The binder covers a stretch of β-strands and neighbouring loops on a polyketide cyclase from Cellulomonas. This surface mixes hydrophobic side chains with exposed backbone and several arginines, and the binder, a 76-residue minibinder, lays two helices across it. All structures and binding outcomes here come from prediction, and none has been measured.

Target: MPTPPEYHLVTRWSLPAGPDRVWQVLADPELSWPRWWPGLTSPWSAEDCALFVLRPVRYGYALRFGLVVTEREPPRRARLAVSGDLVGTGLVSIDPAPGGSTLELDWRVRTTRPWMRRTGPVLAPVFRRAHAHAMRSGCVGLRGYLERVGAP

Starting binder: QKELKILEEKLKELQEFMPSQIEVYEELKKEKEESDDDDESEEIEKQLKTALKFYRVSVKGYSKTLKKYKKLKKQQ

The predicted pose of the binder on its target:
Amino acid sequence: MPTPPEYHLVTRWSLPAGPDRVWQVLADPELSWPRWWPGLTSPWSAEDCALFVLRPVRYGYALRFGLVVTEREPPRRARLAVSGDLVGTGLVSIDPAPGGSTLELDWRVRTTRPWMRRTGPVLAPVFRRAHAHAMRSGCVGLRGYLERVGAP
Amino acid sequence: QKELKILEEKLKELQEFMPSQIEVYEELKKEKEESDDDDESEEIEKQLKTALKFYRVSVKGYSKTLKKYKKLKKQQ
């Protein structure tokens, strides 16, 4: 039985606001993510969880998944569980840095969609690239959003 | 109007989430049955619980969104 492709995806964002402000924006129950993250929508959200659809730009597919916060240490750390087209965990850390903060996203996920599992051995580089593009778009969007709603 | 269209899109997405989460649950069950490692099997069990949680979240979200949609549509 072939093991489903497992992805370890680490992304770092340099943001122009300190950890408190970044946390406030990301953890707001009035979920702002779709307003600044291109390709990301959310049909439903609650205090500690949300449902998402991510359509990586120019890749022609959609990922449906939920995120729930399983552990939190405001304003610096959170652990997330992912369920849906992706299953696994995410670790979020926000650390002070010159000019604001650095946000690190450490995802360990596998796919549950049969077509992604069948093509994973060949298409993993494409999926990794789509992820990187989506994360870059999110970084650009959040940087702009933080500047519009005020610093630190 | 714009608000009705936004609610219609959310309902469409939520309708897709519900069966999607059932499929995720079934796939994880298969993985658990095929697992011969106790730590892996325990992790998959936690993932099954999370999948069930998001199924329930999608059902609740659909119900509340539909109620809002119907109320707004009657005001038209």

At the outset, helix 1 sets the binder's L14 against target P43, while its F17 spreads over target P43, L51, F52, V53, R64 and F65. On helix 2, the binder's F54 covers target C49, L51, G66, L67, V68 and S83. Binder glutamates pair with target R64, R110 and R117.

Substitutions always refer to the binder. Each mutant is built on, and compared with, the current lead, which is initially the starting design.

## Mutant 1

With L14F, E27K and I44L, association is predicted to be strongly disfavored relative to the current lead. The binder's F14 keeps target P43 and reaches W44 and L51 as well, but its K27 replaces a salt bridge to target R117 with a nearby like charge. Binder position 44 stays peripheral. Repulsion may outweigh the wider hydrophobic contact, or the ring itself may fit poorly.

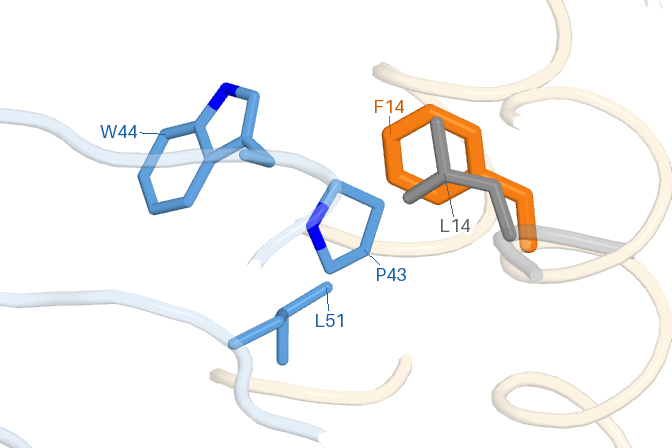
L14F beside target P43, W44 and L51, with the old side chain gray, the new one orange and target residues blue. Here and below, any dashes link polar atoms that lie close in one sampled model; a bond that most other predictions lack is treated as absent in the text.

## Mutant 2

Once E16D, F17W and G61R are introduced, the design is expected to bind much more weakly. The binder's D16 preserves the salt bridge to target R64, and its R61 leans on target W44. However, tryptophan at binder position 17 retains only target L51 and R64, which suggests that the larger ring cannot settle where phenylalanine does.

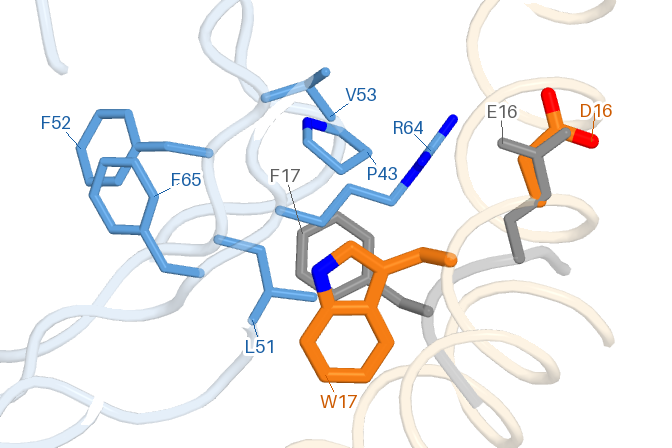
F17W and E16D with target P43, L51, F52, V53, R64 and F65.

## Mutant 3

The variant combining L14H, E16D, E31R and K64T has far lower predicted affinity. The binder's R31 brings positive charge toward target R110, where glutamate had paired with both R110 and R117. Its H14 leaves target P43 to hydrogen-bond with W44, and its D16 and T64 lose hold of the target. Charge reversal and lost packing probably both contribute.

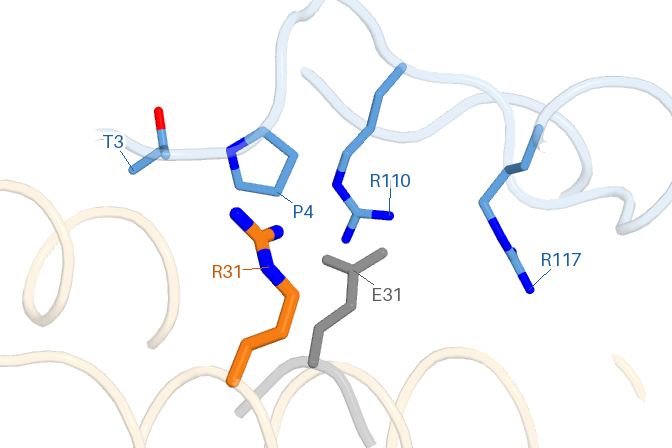
E31R near target T3, P4, R110 and R117.

## Mutant 4

If the binder takes on K10N, S20Q and S58A, its engagement with the target is predicted to be enhanced. Serine at binder position 20 only grazes target D85, whereas the longer glutamine hydrogen-bonds to D85 and the R64 backbone and rests against G84. The binder's Q21 gains a bond to the target S83 backbone, and its E13 takes over from E16 in pairing with target R64. Binder positions 10 and 58 keep their roles, so Q20 is the likeliest contributor, though it is not tested alone. All three substitutions enter the current lead.

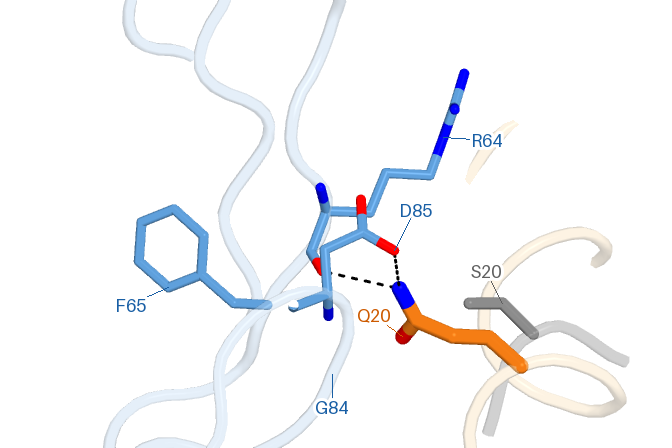
S20Q with target R64, F65, G84 and D85.

## Mutant 5

Should F17L, L28M and A51E be made, modelled recognition of the target deteriorates sharply. The binder's L17 no longer reaches target P43, V53 or F65, and its M28 remains marginal. Its E51 hydrogen-bonds to target S83 while its Q21 loses that residue, so the new bond may simply displace existing ones.

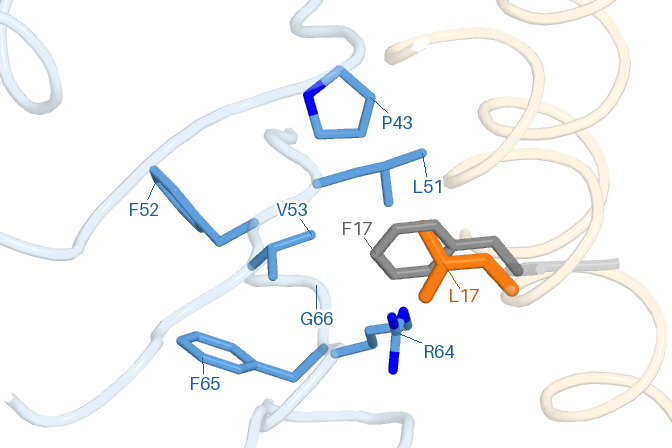
F17L with target P43, L51, F52, V53, R64, F65 and G66.

## Mutant 6

With Q20H, Q47E, T50N and V57F, predicted affinity stays about where it was. The binder's F57 spreads across target W44, S45, A46, C49, A50 and L51, and its E47 forms a salt bridge with target R110. Its H20 keeps the bond to target D85 but drops the one to the R64 backbone, while its N50 contributes little contact. Gains and losses may cancel, and the current lead is retained.

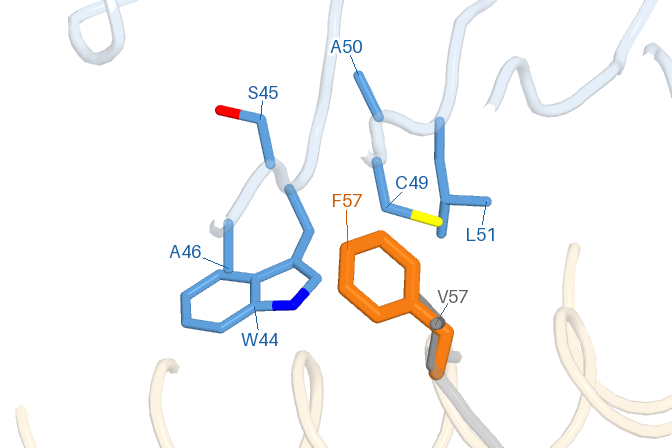
V57F with target W44, S45, A46, C49, A50 and L51.

## Mutant 7

For the binder carrying N10Y, Q21F and E31L, computed association is on par with the current lead. The binder's Y10 still sits on target P43, and its F21 exchanges hydrogen bonds to target S83 for packing against L51, S83 and G84. Its L31 gives up salt bridges to target R110 and R117 and touches P4. Those polar contacts thus appear replaceable in this combination, but nothing is carried forward.

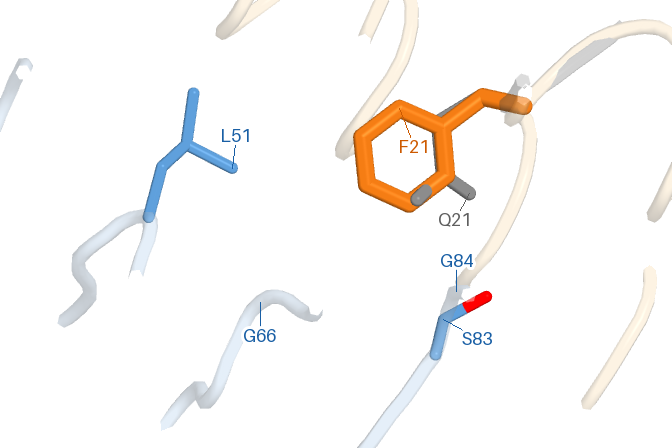
Q21F with target L51, G66, S83 and G84.

## Mutant 8

Introducing L14V, Q47R, T50L and A51R gives a much weaker binder in the prediction. The binder's R47 faces the like charge of target R110, where glutamine had made a hydrogen bond. Its shorter V14 leaves target P43 for L51, and its F17 loses target P43, V53 and R64. New contacts from the binder's L50 to target A81, and from its R51 to target S83, apparently cannot compensate.

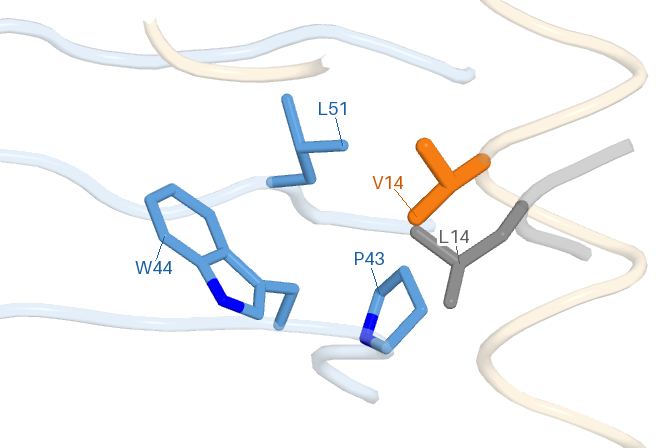
L14V with target P43, W44 and L51.

## Mutant 9

The variant with F17Y, Q21P, F54M and V57F has lower computed affinity. The binder's Y17 hydrogen-bonds to the target G66 backbone but leaves P43 and V53. Its P21 abandons target S83 and, lacking a backbone NH, may strain helix 1. Its M54 covers less of the strands than phenylalanine, and the broad contact made by its F57 does not rescue the combination.

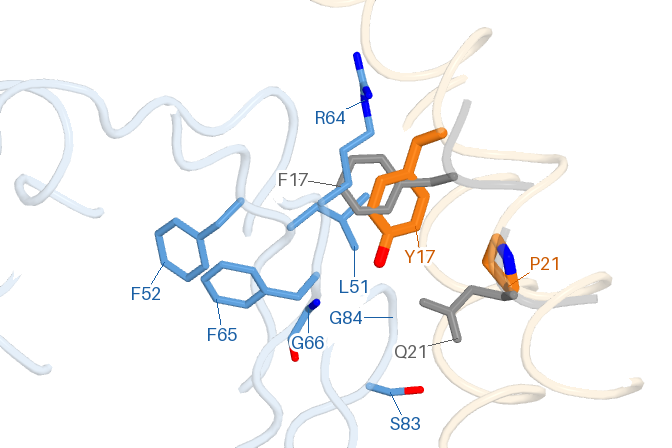
F17Y and Q21P with target L51, F52, R64, F65, G66, S83 and G84.

## Mutant 10

If the binder acquires E13R, Q20R, Q21H and G61A, its engagement is predicted to be impaired. The binder's R13 forfeits salt bridges to target R55 and R64. Its R20 pairs with target D85 but also approaches R113, its H21 loses the bonds to target S83, and its A61 meets target W44. Added positive charge plausibly suits this arginine-rich surface poorly.

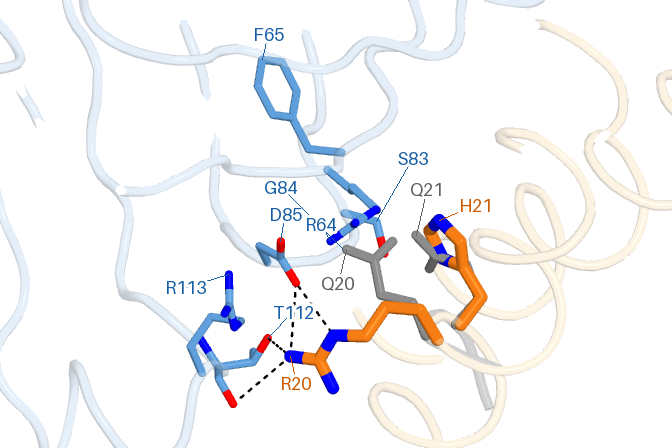
Q20R and Q21H with target R64, F65, S83, G84, D85, T112 and R113.

## Mutant 11

Should F54Q, V57F and G61I be made, predicted recognition deteriorates greatly. The binder's Q54 hydrogen-bonds to the target G66 backbone but leaves C49, L51 and L67. Its F57 and I61 both press on target W44, while its E13 and F17 slip off target P43. A polar group on a hydrophobic patch, together with crowding at the loop, could explain the loss.

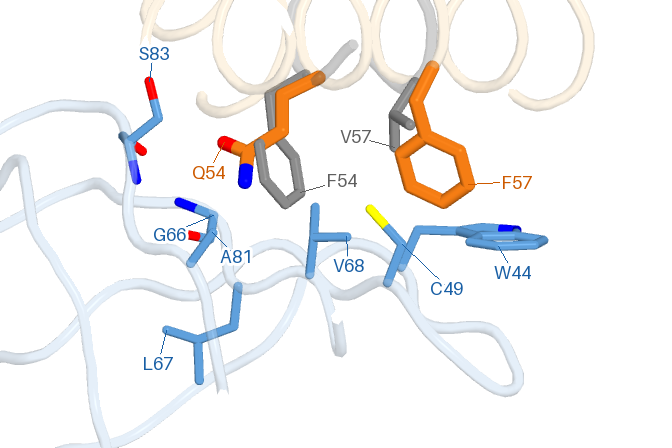
F54Q and V57F with target W44, C49, G66, L67, V68, A81 and S83.

## Mutant 12

With N10F, E13W and F17Y, modelled affinity falls. The binder shifts: its F10 occupies much of the patch that F17 held, its W13 reaches target G84 and D85, and its Y17 moves to target S83 and G84. The binder's salt bridges from position 13 disappear. These aromatic rings seem to reposition the helix more than they reinforce it.

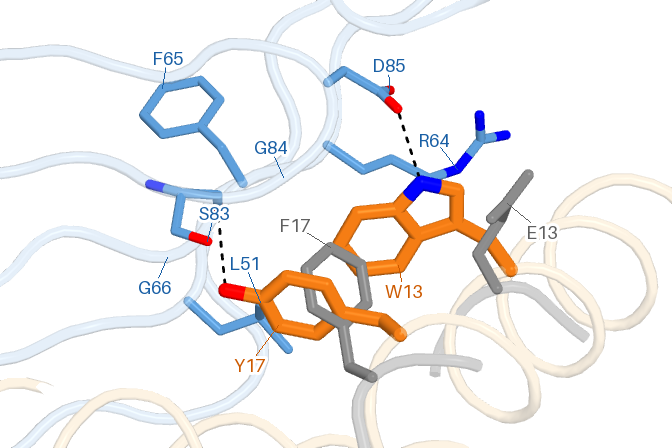
E13W and F17Y with target L51, R64, F65, G66, S83, G84 and D85, the old binder laid onto the new pose.

## Mutant 13

For the binder carrying Q47N, T50V and K68R, predicted association is about equal to that of the current lead. The binder's N47 stays against target V87 but loses the hydrogen bond to R110, while its V50 sits more closely on target A81 and S83. Binder position 68 remains off the interface. These modest changes seem tolerated, and the current lead stands.

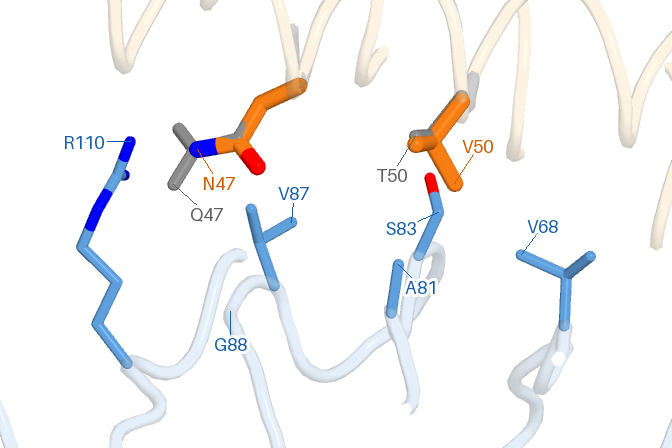
T50V and Q47N with target V68, A81, S83, V87, G88 and R110.

## Mutant 14

Once L28D, Q47D, T50M and A51T are introduced, binding is expected to weaken. The binder's D28 gains a salt bridge with target R110, and its M50 reaches target V68 and A81, but its D47 and T51 make no lasting contact. Its F17 also loses target P43, and its Q21 loosens from target S83. Local gains may come at the expense of how helix 1 sits.

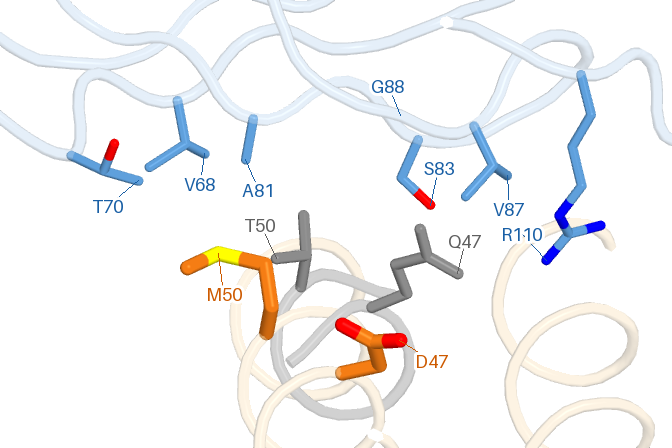
T50M and Q47D with target V68, T70, A81, S83, V87, G88 and R110.

## Mutant 15

The variant bearing Q1N, F17M, K46R and F54L has higher predicted affinity. The binder's M17 holds target P43, L51 and R64, and its L54 rests on target G66, V68 and S83. Both cover less than the rings they replace, although the binder's T50 and V57 now settle on target A81 and C49, respectively. Its N1 and R46 lie outside the interface. The contacts do not readily explain the gain; slimmer side chains may let the helices seat better. All four substitutions join the current lead.

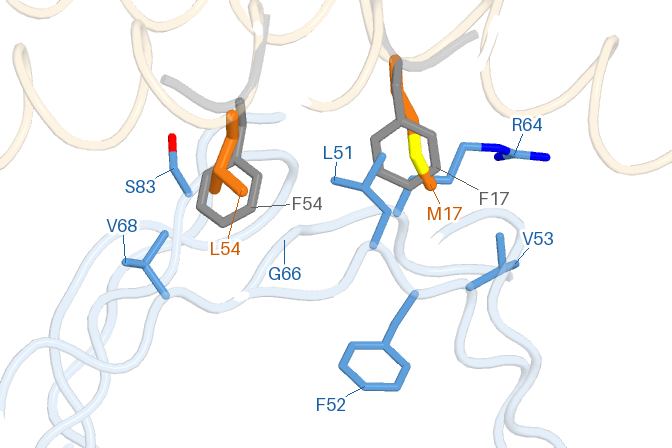
F54L and F17M with target L51, F52, V53, R64, G66, V68 and S83.

## Mutant 16

If the binder takes on E13M, E27D, L28N and A51L, modelled engagement is severely impaired. The binder's M13 preserves packing with target P43 and V53 but cannot form salt bridges to R55 and R64, hinting that the charge matters. Its L51 rests on target S83 as its Q21 loses hydrogen bonds there, and its M17 leaves target P43. Binder positions 27 and 28 remain largely unengaged.

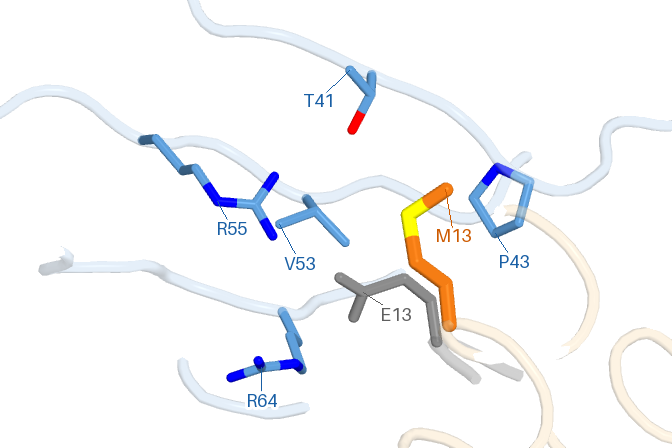
E13M with target T41, P43, V53, R55 and R64.

## Mutant 17

Should L14G, L54E and K64S be made, recognition is predicted to deteriorate drastically. The binder adopts a different pose, in which none of the three positions maintains contact with the target. Glycine removes the side chain that met target P43, serine shortens the one that met target W44, and glutamate introduces charge where leucine lay on target V68. Together they probably remove too much nonpolar support.

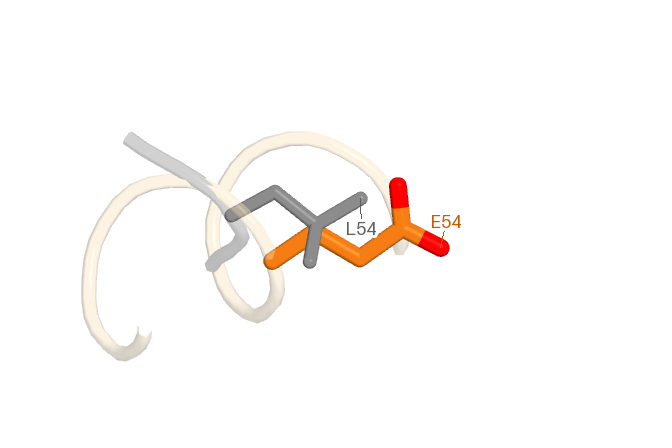
L54E, with the old binder laid onto the new pose and no target residue close enough to draw.

## Mutant 18

With E13V, L54F, V57M and K64Q, computed affinity drops. The binder's F54 regains target L51 and L67, its M57 reaches target W44, and its Q64 hydrogen-bonds to that tryptophan. However, its V13 loses target V53 and the salt bridges, and its M17 leaves target P43. Broader coverage by helix 2 apparently fails to offset the losses along helix 1.

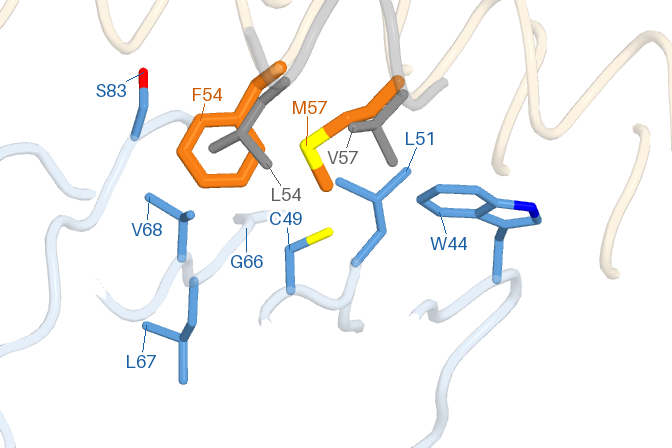
L54F and V57M with target W44, C49, L51, G66, L67, V68 and S83.

## Mutant 19

For the binder carrying E16V, L28Q, A51E and G61E, predicted association is strongly disfavored. The binder's E51 hydrogen-bonds to target S83 and G84, its V16 and E61 touch target R64 and W44 respectively, and its Q28 stays marginal. Meanwhile its E13 and M17 leave target P43, and its Q20 loses the target R64 backbone. Enlarging small residues on helix 2 may push the binder out of place.

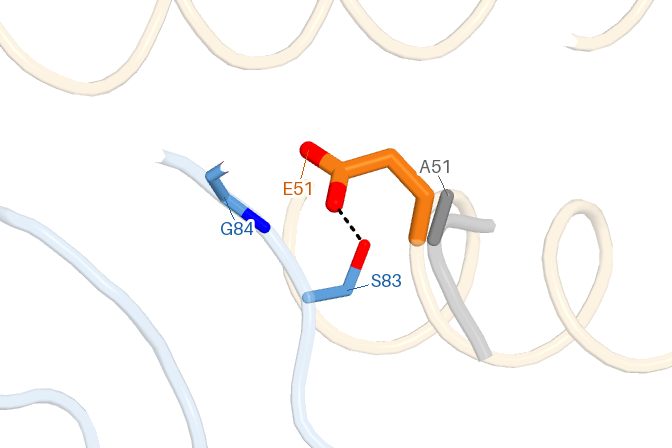
A51E beside target S83 and G84.

## What the predictions favor

The best design is mutant 15, which carries Q1N, K10N, F17M, S20Q, K46R, F54L and S58A. Its interface is modelled with confidence, and it is predicted to bind better than the starting design.

Final binder: NKELKILEENLKELQEMMPQQIEVYEELKKEKEESDDDDESEEIERQLKTALKLYRVAVKGYSKTLKKYKKLKKQQ

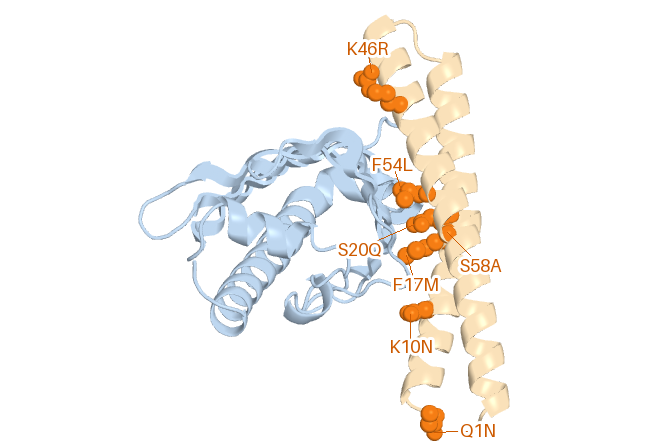
The final complex, with the target pale blue, the binder pale orange and side chains that differ from the start as orange spheres.

Because substitutions always come in groups, the preferences at individual positions are inferences. On helix 1, the predictions favor leucine at binder position 14 and methionine or phenylalanine at 17, both against target P43. They favor glutamate at 13, pairing with target R55 and R64, and glutamine at 20, linking the target R64 backbone to D85. The binder's Q21 bonds to target S83, although phenylalanine is tolerated there in one combination.

On helix 2, they favor hydrophobic side chains on the target's strands, with leucine at binder position 54 and valine at 57, and lysine at 64 against target W44. Binder positions 51 and 61 are best left small, since every mutant that enlarges either has lower predicted affinity.

The predictions argue against positive charge at binder positions 13, 20, 27, 31 and 47, near the target's arginines, against polar or charged residues at 54, and against extra bulk at 17. Above all, they favor keeping helix 1 seated on target P43 over adding contacts elsewhere.